# Nanobody mutations against a lipocalin-like protein from Thalassotalea

The surface covered by this binder was a stretch of β-strands and neighbouring loops, where acidic side chains sat among hydrophobic ones. It belonged to a lipocalin-like domain-containing protein from Thalassotalea, and the sequence used may be just one domain of it. The binder was a 122-residue nanobody (VHH).

Target sequence: MGLNKPYNRALLVGDWFSTATNEQGDSLSEFAHLSADGSFEFRFVRQNKAGELIEEAIEYGDWGLVGNVHFTITKSEFIENEHFAADLNDENNYHAYHVTRLDSHVFVYQHVETQEEYVLRRLSPSVGMC

Starting nanobody: QVQLVESGGGSAQPGGSLRLSCAVSGSLDNVKRLGWFRQAPGKQRELVARIVKLIDRANYADSVKGRFTISRDNGWNTVYLQSNSLKPEDSAVYYCNVAEIDYDTLETYHYWGQGTQVTVSS

Predicted starting complex, target first:
Amino acid sequence: MGLNKPYNRALLVGDWFSTATNEQGDSLSEFAHLSADGSFEFRFVRQNKAGELIEEAIEYGDWGLVGNVHFTITKSEFIENEHFAADLNDENNYHAYHVTRLDSHVFVYQHVETQEEYVLRRLSPSVGMC
Amino acid sequence: QVQLVESGGGSAQPGGSLRLSCAVSGSLDNVKRLGWFRQAPGKQRELVARIVKLIDRANYADSVKGRFTISRDNGWNTVYLQSNSLKPEDSAVYYCNVAEIDYDTLETYHYWGQGTQVTVSS
């Protein structure tokens, strides 16, 4: 039984988010901007129960979609007001995922190695993609 | 409270390798970064490599890029430093470090291991 199907790359373009709460009640949020040119910006935010910013990191790089495989290559980071170029020899900057659901509202994917599942929701339709 | 115990230090010849380990115990709820610093006699302690826990990403000092690799186990109970292509300039005491957020002050403070000596002969 084949569960692999090709997904439409154009549906990934745009803004996505997820949020969760850890055991201390901190919110852990991800905001993903996937551009049509194959670049991404991922913003990660941790806030305490009072809504105060605890830490923030921004990653930049390249993304793609081939069939049912989504991949990312992190090329640089912005953390605590400093920029870092990624070490492209470090395999931890390369990730591949199997897409299991993609529609105009929800993006579900699973890491090929760790099997961890991620769920993102579309933040808003991409402006200028009329 | 976080407690840190290093191991794996020792002597190596130039071009050799050492693998340092840091056992991390205690609560990780407040941890922002885990990593390795080193200090040679008469010099300031300097960053070698660290993992930013929020995004699970490594940062390296320029002097070790391409030669050293930081990693961790799935539970964050052990942090490793694989130190390849060692040079005499890498001789130092290597310290495991954890940076934590203090939720009352919102300041970052550091826990340090006791250190492990790395000596690379000339």

All structures and changes in binding here came from computation, with none measured in the lab. Each trial mutated the incumbent, the best design up to that point, and was compared with it. Residues are numbered sequentially along each chain, without an antibody numbering scheme.

## Trial 1: Tyr103Leu

Tyr103Leu, in CDR3, was predicted to bind worse, and the starting design stayed. The tyrosine had packed against target Gln24, Asp26 and Ile54 while hydrogen bonding to target Asp26 and Arg46. With leucine, the complex could not be modelled reliably. Leucine has no hydroxyl, and at this stage the design may have depended on those polar contacts.

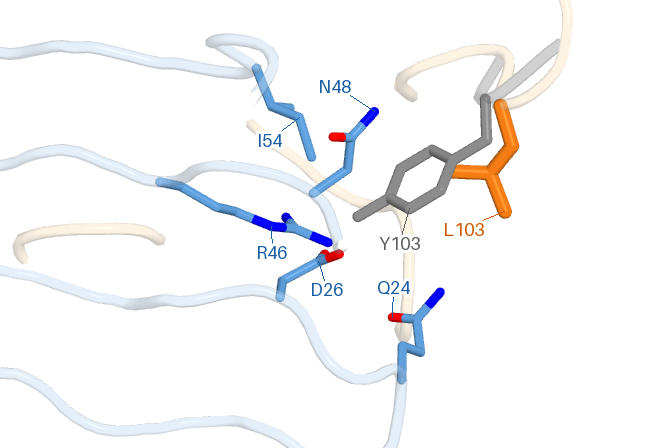
Tyr103Leu near target Gln24, Asp26, Arg46 and Ile54, with the old side chain gray, the new one orange and target residues blue. These views use one predicted model apiece and draw its polar contacts as dashes; the description keeps to bonds found in a majority of the models.

## Trial 2: Asn30Tyr + Ile55Thr

Asn30Tyr + Ile55Thr outperformed the starting design in silico, and both mutations were carried forward. In CDR1, Asn30 had hydrogen bonded to target Gln24, whereas the tyrosine only grazed target Arg46. In CDR2, Ile55 had rested on target Phe44, Ala57 and Glu59. Threonine stayed against Phe44 and added packing and a hydrogen bond with target Glu77.

Elsewhere, binder Arg33 gained a salt bridge to target Glu55, binder Asp56 gained a backbone hydrogen bond with target Asn92, and binder Asp29 no longer sat close to the like charge of target Glu23. This trial alone could not divide the credit between the mutations.

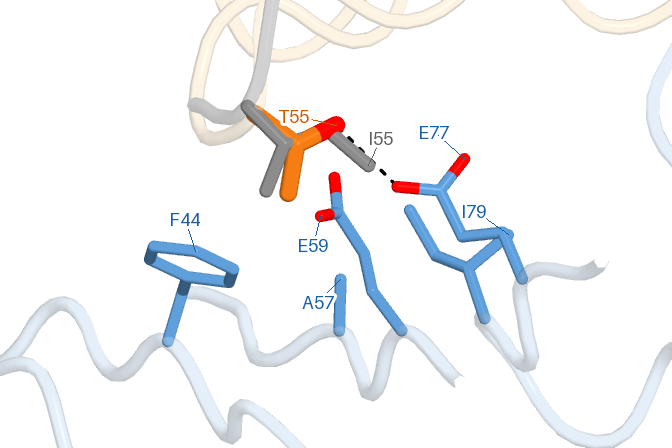
Ile55Thr with target Phe44, Ala57, Glu59, Glu77 and Ile79.

## Trial 3: Arg57Lys

Arg57Lys, in CDR2, was expected to help and became the incumbent. Arginine had formed a salt bridge with target Glu59 and hydrogen bonds to target Thr74, His95 and the backbone of Asn92. Lysine gave up those hydrogen bonds but kept the salt bridge and the packing on Glu59 and Thr74. Framework Leu47 of the binder also came to rest on target Phe84.

The charge pairing may have mattered more than the hydrogen bonds, though the contacts did not fully explain the gain.

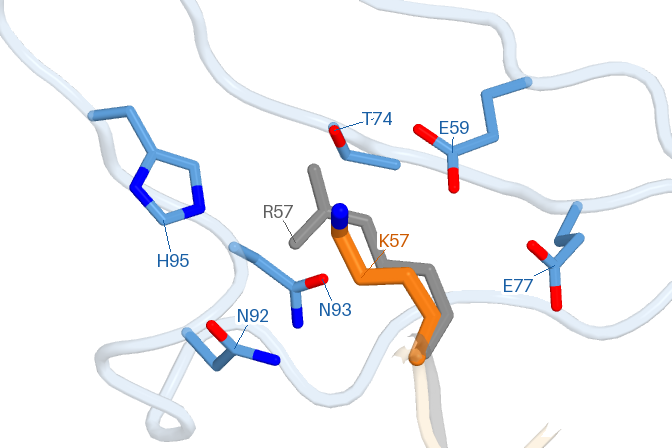
Arg57Lys beside target Glu59, Thr74, Glu77, Asn92 and His95.

## Trial 4: Val31Trp

With Val31Trp, predicted binding was far worse, so valine stayed. This CDR1 residue had made only light contact with target Arg46, and the tryptophan variant had no dependable binding pose. Light contact need not mean spare room: the large indole probably crowded either the target or its own loop.

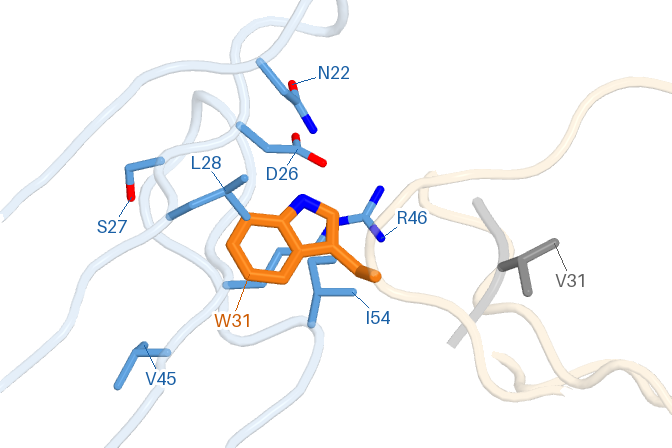
Val31Trp laid onto the earlier design's pose, near target Asp26, Leu28, Val45, Arg46 and Ile54.

## Trial 5: Tyr109Glu

Tyr109Glu was predicted to bind better and joined the incumbent. Neither residue at this CDR3 position made a lasting contact with the target, although binder Lys32 gained a salt bridge to target Glu55. An indirect effect on loop shape was possible, but the contacts left the cause unclear.

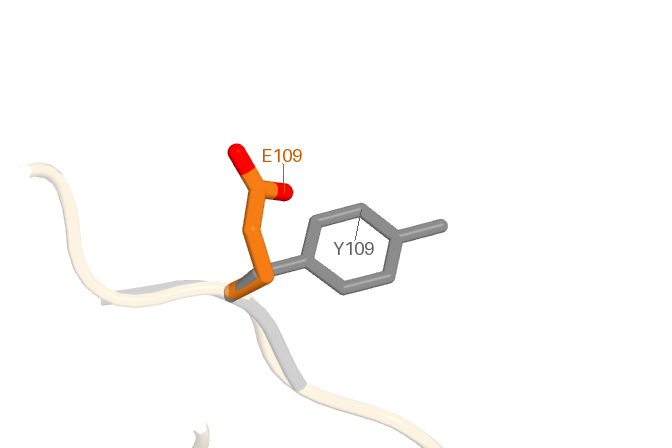
Tyr109Glu, with no target residue near enough to be drawn.

## Trial 6: Asp29Glu

Asp29Glu made essentially no difference in silico, and the incumbent kept its aspartate. The longer side chain lost a hydrogen bond to target Gln24, while still packing on it and retaining the backbone hydrogen bond with target Arg46. The bond to Gln24 therefore seemed dispensable.

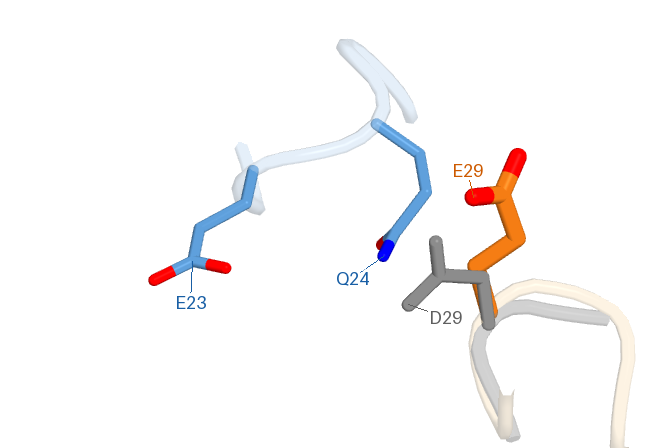
Asp29Glu next to target Glu23 and Gln24.

## Trial 7: Tyr103Ser + Leu106Val

Tyr103Ser + Leu106Val underperformed by a wide margin in silico and was dropped. Serine still hydrogen bonded to target Asp26 and made a backbone hydrogen bond with target Asn48. However, the tyrosine's packing on Asp26, Asn48 and Ile54 was gone, as was its bond to Arg46. Val106 kept the leucine's contact with target Glu52 and also reached target Ile54.

In CDR1, binder Lys32 lost its salt bridge to target Glu55 and its hydrogen bond to the backbone of target Ile54. Shrinking both CDR3 side chains may have unsettled the neighbouring loop, but neither mutation could be singled out.

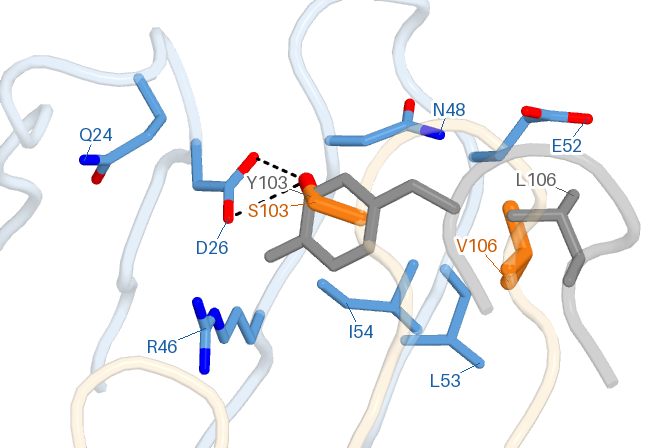
Tyr103Ser + Leu106Val among target Asp26, Arg46, Asn48, Glu52 and Ile54.

## Trial 8: Asp29Tyr + Asn59Trp

Asp29Tyr + Asn59Trp was expected to hurt badly and was not kept. Asp29 had contacted target Gln24 and Arg46, while Asn59, in CDR2, had hydrogen bonded to target Glu77 and packed on target Phe84. No convincing pose emerged with the aromatic replacements. Either could have been too bulky for a site that had held a small polar residue.

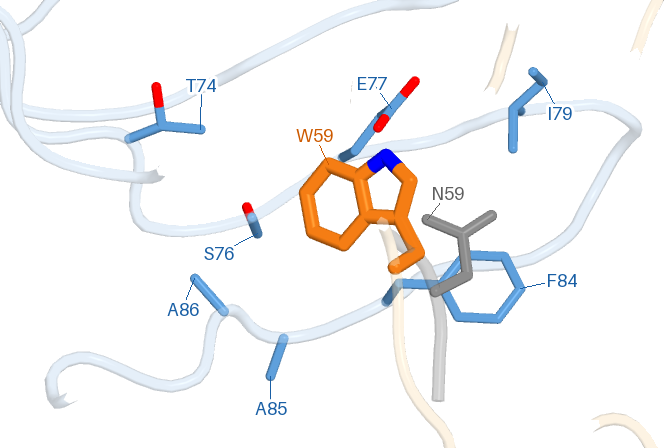
Asn59Trp with target Thr74, Glu77, Ile79 and Phe84.

## Trial 9: Arg33Lys + Arg50Tyr

The Arg33Lys + Arg50Tyr variant was predicted to bind much worse, leaving the incumbent in place. Arg33 had formed salt bridges with target Glu55 and Glu80, and Arg50, in CDR2, had also paired with Glu80 while packing on target Phe84. The variant's position on the target was uncertain.

Tyrosine removed a positive charge, and lysine lacks the broad guanidinium group that can span neighbouring carboxylates. Either loss might have disrupted this charged cluster.

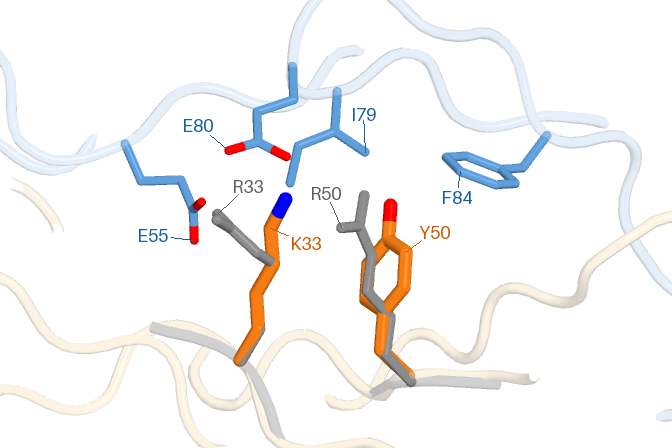
Arg33Lys + Arg50Tyr laid onto the earlier design's pose, beside target Glu55, Ile79, Glu80 and Phe84.

## Trial 10: Lys57Arg + Asn59Ser

Lys57Arg + Asn59Ser fell far behind the incumbent in silico and was discarded. Lys57 had paired with target Glu59, and Asn59 had engaged target Glu77 and Phe84, but the variant could not be placed with confidence. Earlier designs had docked with Arg57, which cast some suspicion on serine, perhaps too short to stand in for asparagine. It was never tried alone, however.

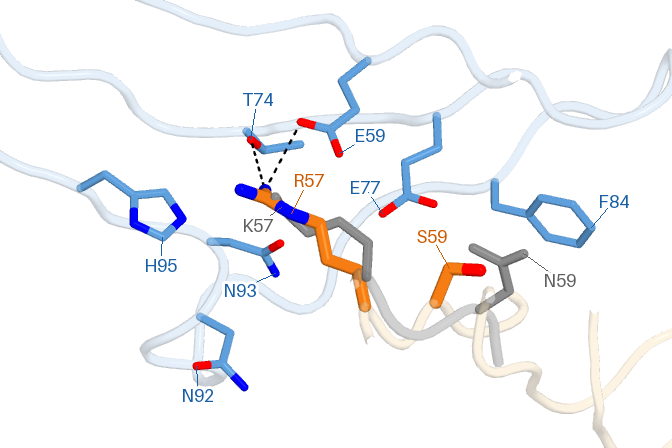
Lys57Arg + Asn59Ser near target Glu59, Thr74, Glu77, Phe84 and His95.

## Trial 11: Leu54Val

Leu54Val, in CDR2, brought a large drop in predicted binding, so leucine remained. It had lain against target Phe44, Val45, Glu55 and Glu56, whereas valine touched Phe44 and Arg46. Both side chains are hydrophobic, so shape was the likely problem: the shorter, β-branched valine apparently could not fill the same space across the strands.

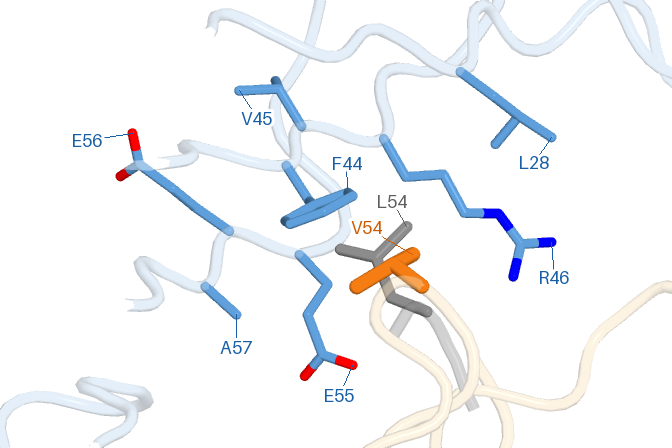
Leu54Val with target Phe44, Val45, Arg46, Glu55 and Glu56.

## Trial 12: Val52Thr + Thr108Glu

Val52Thr + Thr108Glu was also predicted to bind far worse and was set aside. Val52, in CDR2, had packed on target Ile79, while Thr108, in CDR3, had no consistent target contact. The variant yielded no trustworthy pose. A hydroxyl against the nonpolar Ile79 was a plausible liability, as was more negative charge near an acidic target, and the trial could not separate them.

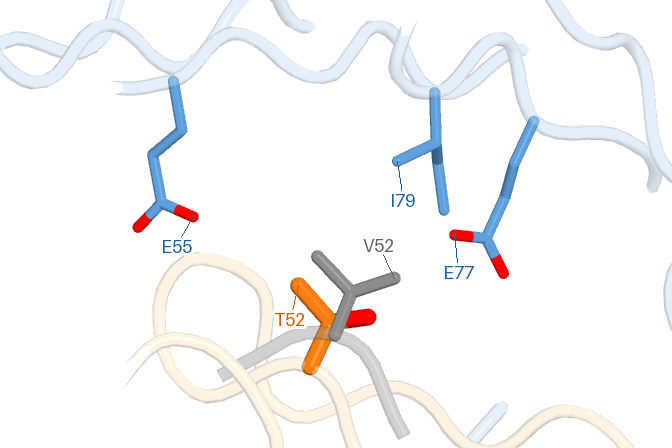
Val52Thr beside target Glu55, Glu77 and Ile79.

## Trial 13: Thr55Ile

Thr55Ile, a return to the starting residue, was expected to hurt substantially, and threonine was retained. Isoleucine packed on target Phe44, Ala57 and Glu59 but lost the hydrogen bond to target Glu77. The salt bridges from binder Lys32 and Arg33 to target Glu55 disappeared too.

This isolated a mutation from trial 2 and showed that Thr55 mattered in the incumbent. Threonine probably suited the site by offering a methyl group to Phe44 and a hydroxyl to Glu77.

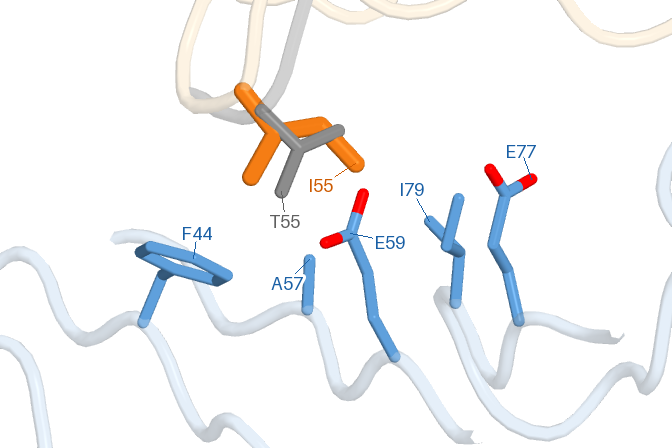
Thr55Ile with target Phe44, Ala57, Glu59 and Glu77.

## Trial 14: Arg33Tyr

Arg33Tyr underperformed heavily in silico and was rejected. Tyrosine packed on target Ile79 and Glu80 and hydrogen bonded to Glu80, but could not replace the arginine's salt bridges to Glu55 and Glu80. Binder Lys32 switched from target Glu55 to Glu80, and binder Arg50 lost its own bridge to Glu80. Arg33 thus appeared to organise the charged network around it.

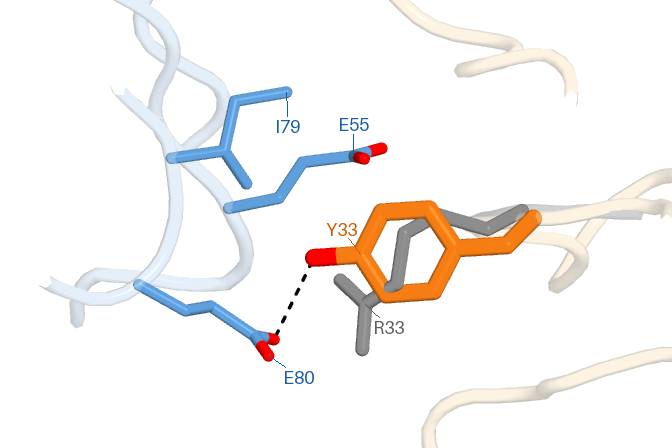
Arg33Tyr near target Glu55, Ile79 and Glu80.

## Trial 15: Tyr103Leu

This time, Tyr103Leu was predicted to bind about as well as the incumbent, which kept its tyrosine. Leucine made no persistent target contact, giving up the interactions with target Asp26, Arg46, Asn48 and Ile54. Meanwhile binder Tyr30 packed on target Gln24 and Asp26 and hydrogen bonded to Asp26.

Tyr30, absent in trial 1, may have compensated, although the other accepted mutations could also have made the design more tolerant. The cost of a mutation evidently depended on the rest of the binder.

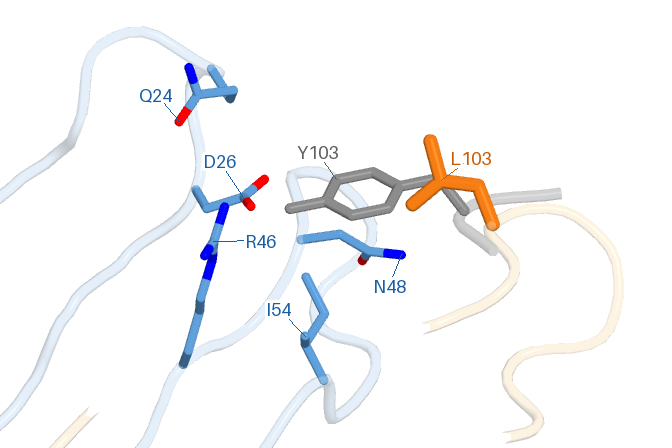
Tyr103Leu with target Gln24, Asp26, Arg46, Asn48 and Ile54.

## The final design

The best design was the one from trial 5, carrying Asn30Tyr + Ile55Thr + Arg57Lys + Tyr109Glu. It was predicted to bind far better than the starting nanobody, and its interface was modelled with confidence.

Final sequence: QVQLVESGGGSAQPGGSLRLSCAVSGSLDYVKRLGWFRQAPGKQRELVARIVKLTDKANYADSVKGRFTISRDNGWNTVYLQSNSLKPEDSAVYYCNVAEIDYDTLETEHYWGQGTQVTVSS

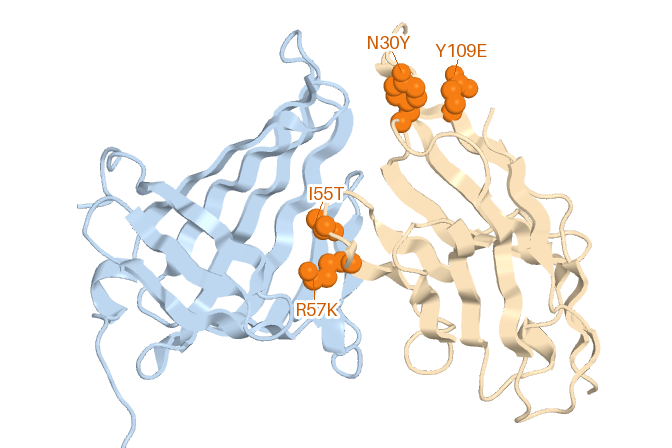
The whole final complex, with the target pale blue, the binder pale orange and side chains that differ from the start shown as orange spheres.

## What this target wants from a binder

The predictions favored positive side chains facing the target's glutamates: binder Arg33 between Glu55 and Glu80, supported by Lys32 and Arg50, and Lys57 against Glu59. They also favored well-fitted residues in CDR2, especially Leu54 on target Phe44 and Thr55 between target Phe44 and Glu77. Binder Val52 on target Ile79 and Asn59 by target Glu77 and Phe84 looked worth keeping, though they were only changed in pairs.

At the edge of the site, binder position 29 accepted either acidic residue, Tyr103 became replaceable by leucine in the improved design, and Glu109 was preferred without touching the target. The clearest things to avoid, according to the predictions, were a bulky tryptophan at binder position 31, a neutral aromatic at 33, a shorter side chain at 54 and the loss of the hydroxyl at 55.